# Swaps in a minibinder against a VWA domain-containing protein

The target is a VWA domain-containing protein from Pseudomonadota.

Target sequence: MTLHLVCDISGSMSDGGKPFIMRTLVTTVAQWVLYGYGRTEITLWAWGSEARRIPDWGTRSEFPEQLLSCAGTANGSSLIQSLGDKPDGKVLLFTDGFWSRDDARALKRWKDNLPSNMLRIIKIGADANPQLKGPDLFSSDELFSALDGWLQEDEEWA

Starting binder: SRLIGFVKRFARMAVRALDEREARALVKAILRNAADLTGVSFDDLYRGVEEELERALREKRRASGQ

Structure prediction before any mutation:
């Protein structure tokens, strides 16, 4: 089973130490997967004007420093196009939720058409978008709750 | 708390996968990350998990004939 880690690197993410929170979240997930879910493969994506997979990145890799330089927009169409209408694994998205109206609409449509339990969102920052809510949304201090039972359930099926 | 429960589970996994020195270092690193994310002090988190970590290490030594 694959877990896709998607890092929103748009301009709003440059504020309030958000990039460093995101680094801590990604690093923690990588260690959790490495030592607790050895059959789970993990990928890292930089999501800005386009969504790009970080090449050769895995659970033993360092967090890429270029992801700390957040600027520009988070293009929802590019993310959906890159991961597909039916991603081949689970998606954990790290974001403050401040997207353009068109991107938010596209992402909501995509999320609504995904199987339940496929996408979880970690909301970064005390000012994160309050309209972004639901059973699959978690604050950054809830990371372990967002992982618990989620990966273990899929491990049992593998 | 639920956070302490999650870190205890991680400690058991770390002890299973790594030698004692490496397991201790990894558990401390994840506790520092957990403290940063939640605002709970490192000392409180370590105190909450220390008994489980030491129990897991003793059990591993016993299984290896040590």
């Amino acid at each position: 089973m694959t877990l896709h880690l998607v890092c929103d690197i748009s301009g709003s993410m440059s504020d309030g130490g958000k990039p460093f929170i995101m680094r801590t979240l990604v690093t923690t997930v990588a260690q959790w997967v490495l030592y607790g879910y050895g059959r789970t493969e993990i990928t890292l994506w930089a999501w800005g004007s386009e969504a790009r997979r970080i090449p050769d990145w895995g659970t033993r890799s360092e967090f890429p420093e270029q992801l700390l330089s957040c600027a520009g927009t988070a293009n929802g169409s590019s993310l959906i196009q890159s991961l597909g209408d039916k991603p081949d694994g689970k998606v954990l998205l790290f974001t403050d939720g401040f997207w353009s109206r068109d991107d938010a609409r596209a992402l909501k449509r995509w999320k609504d058409n995904l199987p339940s339990n496929m996408l979880r969102i970690i909301k970064i920052g005390a000012d994160a978008n309050p309209q972004l809510k639901g059973p699959d949304l978690f604050s950054s201090d809830e990371l372990f709750s967002a992982l618990d039972g989620w990966l273990q359930e899929d491990e049992e099926w593998a | 708390s639920r956070l302490i429960g999650f870190v205890k589970r991680f400690a058991r996994m770390a002890v299973r996968a790594l030698d004692e020195r490496e397991a201790r270092a990894l558990v401390k690193a994840i506790l520092r990350n957990a403290a940063d994310l939640t605002g709970v002090s490192f000392d409180d988190l370590y105190r909450g998990v220390e008994e489980e970590l030491e129990r897991a290490l003793r059990e591993k030594r016993r299984a290896s004939g040590q």

All structures and binding changes come from computed predictions of each variant's interface, not from measurements.

Trial 1. The R9I variant of the binder is predicted to lose affinity. In the starting design, R9 on the first helix forms a salt bridge with target D148 and a hydrogen bond to target Y37. An isoleucine side chain can make neither, which probably explains the loss, although the variant cannot be placed reliably on the target. The starting design is kept.

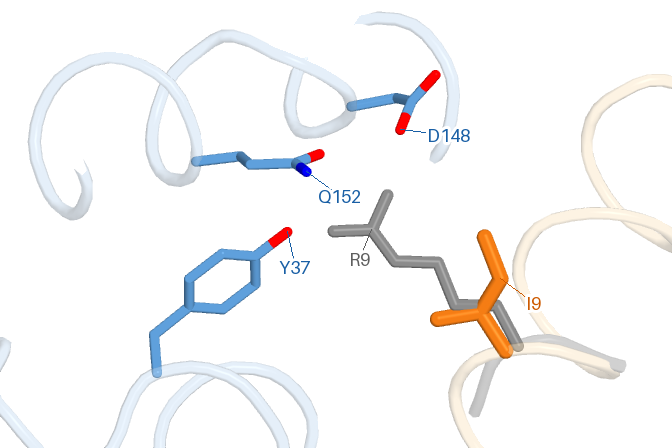
Binder swap R9I, overlaid on the earlier pose, with the old side chain in gray, the new one in orange and target Y37, D148 and Q152 in blue. Dashes in these pictures mark polar contacts in a single prediction; the text counts only contacts that most of the models share.

Trial 2. Introduced into the binder, L3M+I30S+N33Q gives a predicted affinity that is severely compromised. Before the swaps, L3 on the first helix rests on target F144. On the second helix, I30 meets target Q31, while N33 touches target T24 and hydrogen-bonds to target T28. Serine offers less packing surface and glutamine may overshoot the hydrogen bond, but the new pose is uncertain and no single swap can be blamed. None is kept.

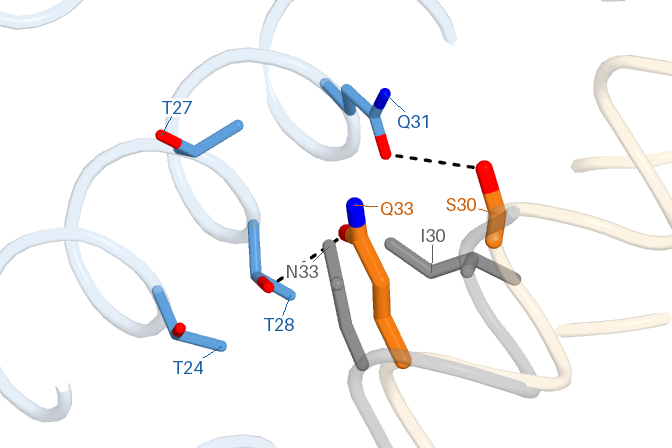
Binder swaps N33Q and I30S, with target T24, T27, T28 and Q31.

Trial 3. Change: F10Y+L26W+N33Q. Predicted effect on the binder's hold on the target: much looser. Binder F10, on the first helix, sits against target Q31, W32 and Y35, and binder L26, on the second, also meets Q31 and Y35. Enlarging both could crowd this shared patch, while N33Q again alters the partner of target T28. No dependable pose is available to check either idea, and the starting design stays.

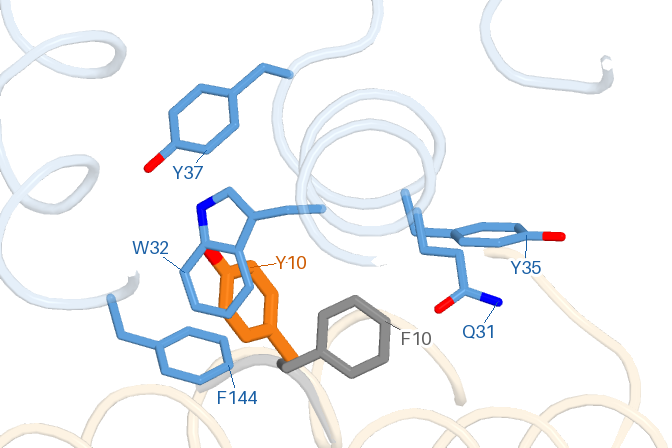
Binder swap F10Y, overlaid on the earlier pose, with target Q31, W32, Y35, Y37 and F144.

Trial 4. The L26E variant gains a great deal of predicted affinity. Leucine only lies against target Q31 and Y35. Glutamate keeps the contact with Y35 and adds hydrogen bonding to Q31, partly involving backbone, while binder I30 now reaches target F144. The site seems to suit a side chain that can run alongside an aromatic ring and end in a carboxylate. This becomes the best design so far.

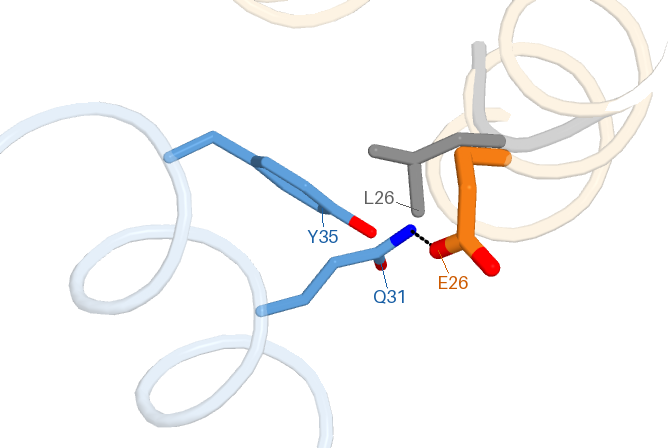
Binder swap L26E, with target Q31 and Y35.

Trial 5. Introducing L18K+E26R+A29I leaves the modelled affinity badly compromised. Binder L18, in the loop between the helices, leans on target Y35, whereas lysine finds no lasting partner. Binder R26 still meets Y35 but gives up the hydrogen bonding to target Q31, and I29 on the second helix presses on Q31 where alanine only grazed it. Binder M13 and A17 also come away from Y35, and a new salt bridge from binder R16 to target D154 does not compensate. Disruption around Q31 and Y35 is the likely cause, and all three swaps are dropped.

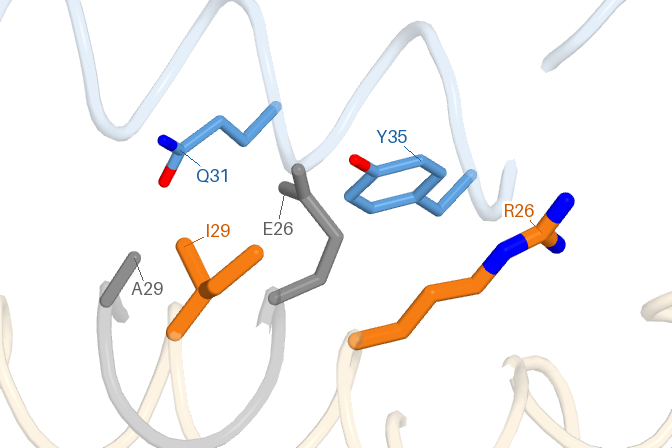
Binder swaps E26R and A29I, with target Q31 and Y35.

Trial 6. Change: R9Y+M13L+E26Y. Expected effect on the binder's hold: much looser. The swaps remove the arginine that pairs with target D148, the first-helix methionine that covers target Y35 and G36, and the glutamate that bonds to target Q31. Losing polar anchors on both helices is a plausible reason, but the variant has no trustworthy pose and the swaps cannot be separated. The L26E design stands.

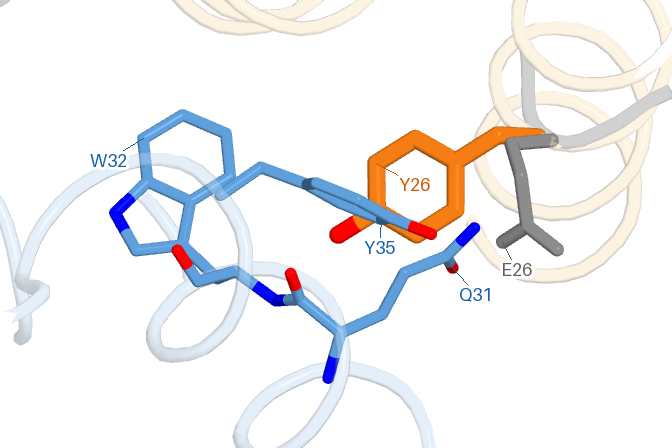
Binder swap E26Y, overlaid on the earlier pose, with target Q31, W32 and Y35.

Trial 7. The A29K variant is computed to gain affinity. Alanine and lysine alike only brush target Q31 from the second helix, so the contacts do not explain the gain. A29K joins L26E in the best design so far.

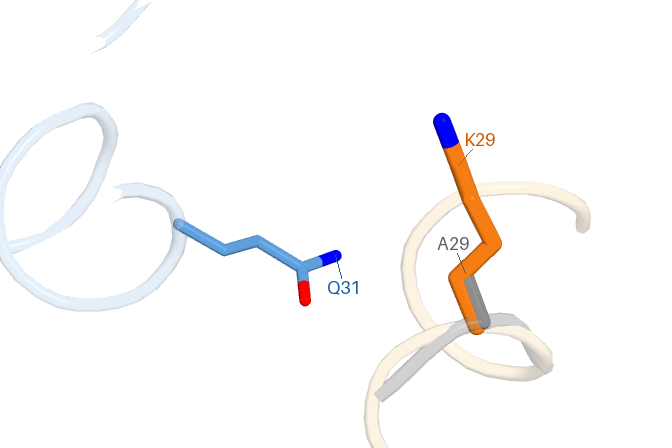
Binder swap A29K, with target Q31.

Trial 8. Placed in the binder, I30E gives a predicted affinity that is heavily compromised. Isoleucine fits among target T28, Q31 and F144, and glutamate trades that packing for a hydrogen bond to target W32. Binder E26 loses its hydrogen bonding to Q31, and binder N33 switches from T28 to Q31. A charge in this partly nonpolar site probably costs more in lost hydration than the new bonds repay. I30 is retained.

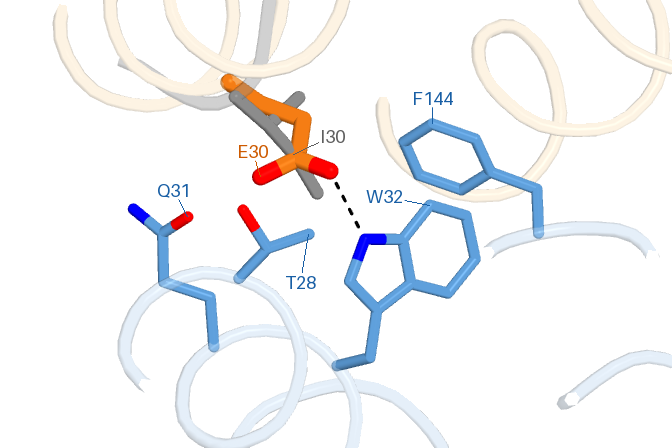
Binder swap I30E, with target T28, Q31, W32 and F144.

Trial 9. Change: E26N. Modelled effect on the binder's hold: far looser. Asparagine keeps the hydrogen bonding to target Q31 and the packing against target Y35, and even adds a hydrogen bond to Y35, so the contacts do not account for the drop. Glutamate's charge or longer reach may matter more than hydrogen bonding alone. E26 stays.

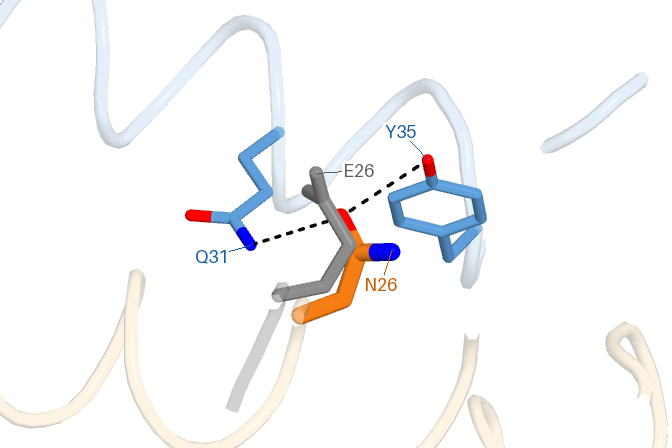
Binder swap E26N, with target Q31 and Y35.

Trial 10. The T38K variant loses much of its predicted affinity. Binder T38, on the second helix, rests against D141 in a target loop. Lysine keeps that contact and adds a hydrogen bond to the backbone of D141, but forms no salt bridge. Nothing here explains so large a loss, though the longer chain may fit poorly. The swap is discarded.

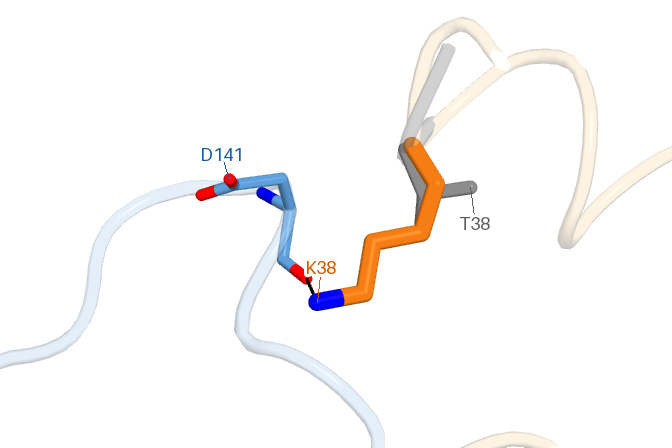
Binder swap T38K, with target D141.

Trial 11. Introduced into the binder, I30Q gives a computed affinity that is compromised. Isoleucine packs against target T28, Q31 and F144, whereas glutamine only skims these and target W32. The backbone hydrogen bond between binder E26 and target Q31 disappears, as does the bond from binder N33 to target T28. As with glutamate, a long polar side chain appears to give up packing and unsettle its neighbors. I30 is again retained.

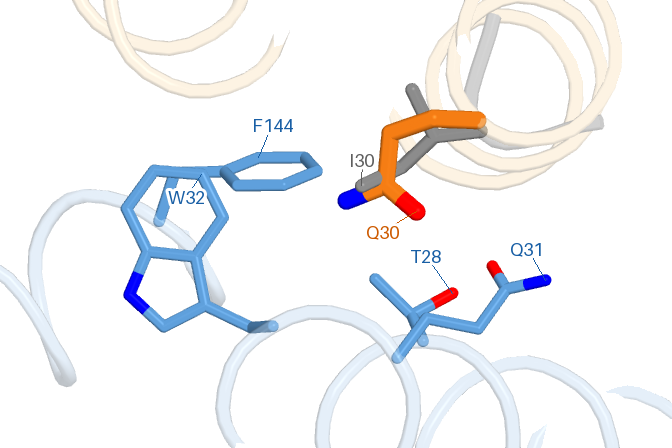
Binder swap I30Q, with target T28, Q31, W32 and F144.

Trial 12. Change: F6Y+I30F+D36I. Predicted effect on the binder's hold: tighter. On the first helix, F6 lies against target F144, S145 and D148. Tyrosine exchanges S145 for target W32 and adds a hydrogen bond to D148, a natural partner for its hydroxyl. Binder F30 keeps isoleucine's contacts and also reaches W32, while I36 on the second helix meets target T24, where aspartate had no stable contact.

Elsewhere, binder R9 settles against target W32 and binder R16 forms a salt bridge with target E156, although binder N33 loses its bond to target T28 and binder A34 leaves target F144. Fuller packing around W32 may contribute, but no one swap can take the credit. All three enter the best design so far.

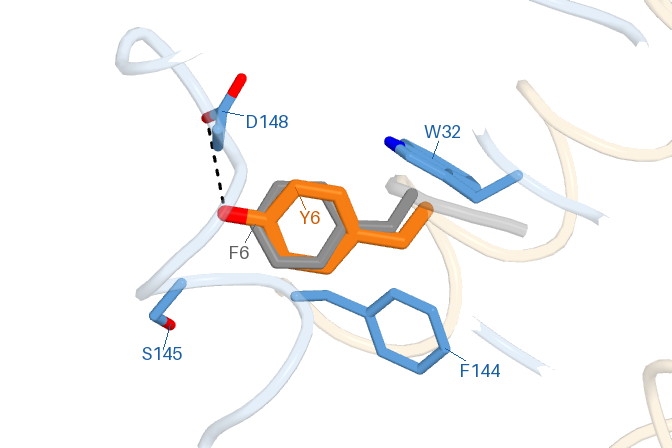
Binder swap F6Y, with target W32, F144, S145 and D148.

Trial 13. The Y6R+F10H+L18F variant is expected to lose affinity sharply. Binder R6 forms salt bridges with target D148 and E153 but leaves target F144, and binder R9 loses its own bridge to D148. Binder H10 keeps target Q31 but lacks phenylalanine's contacts with target W32 and Y35, while F18 in the binder's loop meets Y35 as leucine did. The new charge pairs seem a poor exchange for aromatic packing, though the swaps are not tested separately. None is carried forward.

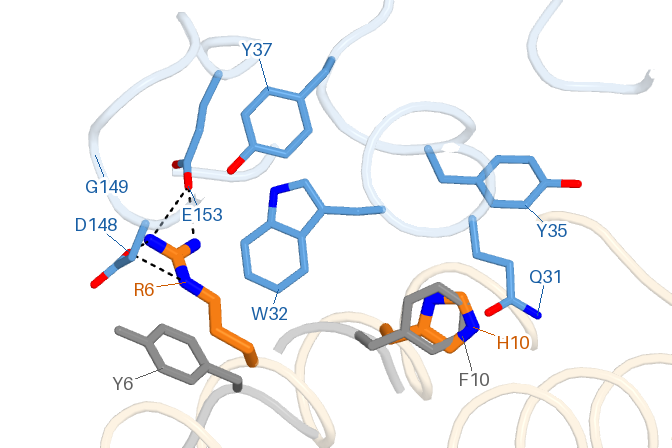
Binder swaps Y6R and F10H, with target Q31, W32, Y35, D148 and E153 among the residues drawn.

Trial 14. With F30N in the binder, the predicted affinity is roughly conserved. The ring's packing against target T28, Q31, W32 and F144 gives way to a hydrogen bond to Q31. Binder A34 regains target F144 and binder Y6 picks up target S145, which may compensate. A large nonpolar residue therefore seems dispensable here, at least in this background. With no clear gain, F30 stays.

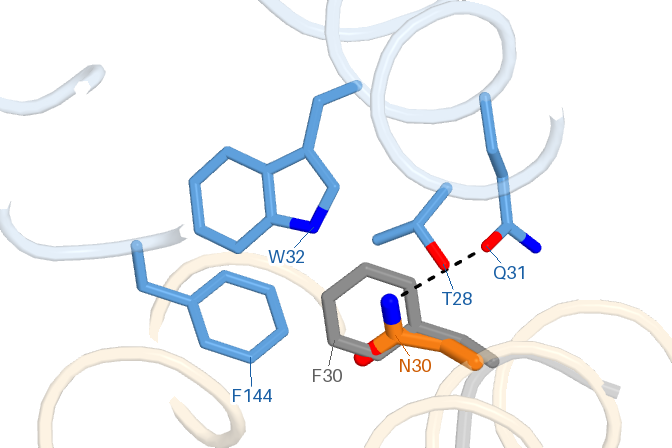
Binder swap F30N, with target T28, Q31, W32 and F144.

Trial 15. Change: K29R. Computed effect on the binder's hold: neither clearly tighter nor looser. Lysine makes glancing contact with target T27 and Q31, and arginine lies more fully against Q31. Both are long and positively charged, and the closer packing appears to add little. K29 is kept.

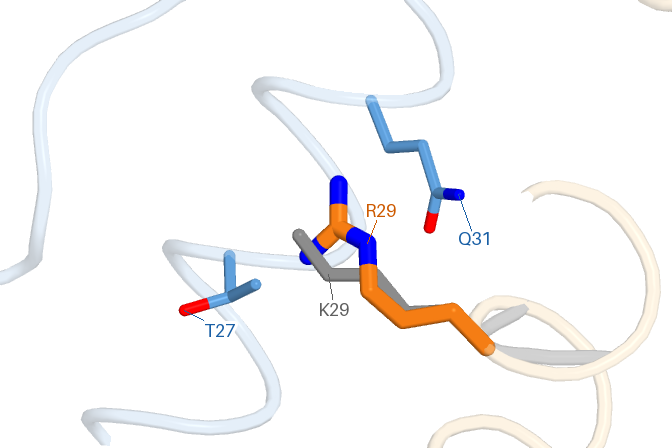
Binder swap K29R, with target T27 and Q31.

Trial 16. The L37N variant is predicted to lose affinity. From the second helix, leucine spans T24, L25 and T28 on a target helix. Asparagine keeps L25 and hydrogen-bonds to T28 but leaves T24, and binder K29 takes over from binder E26 in packing against target Q31. The polar bond probably cannot replace leucine's broader nonpolar contact, and the swap is not kept.

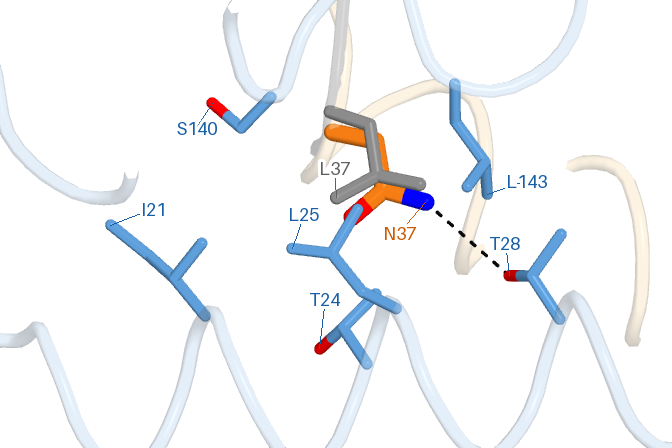
Binder swap L37N, with target I21, T24, L25, T28, S140 and L143.

The best design overall comes from trial 12. It carries F6Y+L26E+A29K+I30F+D36I and is predicted to bind far better than the start, with a confidently modelled interface.

Final binder: SRLIGYVKRFARMAVRALDEREARAEVKKFLRNAAILTGVSFDDLYRGVEEELERALREKRRASGQ

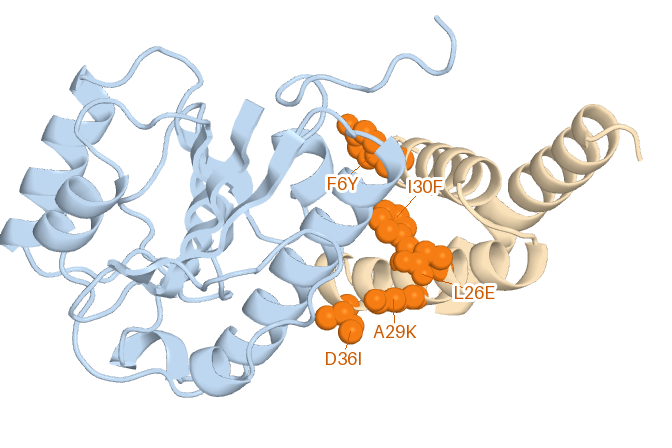
The whole final complex, with the target in pale blue, the binder in pale orange and the side chains that differ from the start as orange spheres.

The predictions favor a binder that covers target Q31, W32, Y35 and F144 with mostly nonpolar side chains, supported by well-placed polar ones. On the binder's first helix, that means aromatic residues at 6 and 10, flanked by L3 and M13, with R9 and R16 facing the target's acidic D148, E153 and E156. Binder A17 and L18 complete the cover of target Y35. Of these positions only 9 is tested alone, so the rest of this advice comes from contacts and combined swaps.

On the binder's second helix, the clearest preference is for glutamate at 26, facing target Q31 and Y35, where both leucine and asparagine fare much worse. The predictions also favor lysine or arginine at 29, leucine at 37 and threonine over lysine at 38, with N33 and I36 lying against target T24. Binder position 30 accepts phenylalanine or asparagine in the final background, while glutamine and especially glutamate fall short of isoleucine in an earlier one. The predictions argue against removing binder R9 or E26, and against trusting a swap just because it adds a hydrogen bond: E26N, I30E, L37N and T38K each do so, and each lowers the predicted affinity.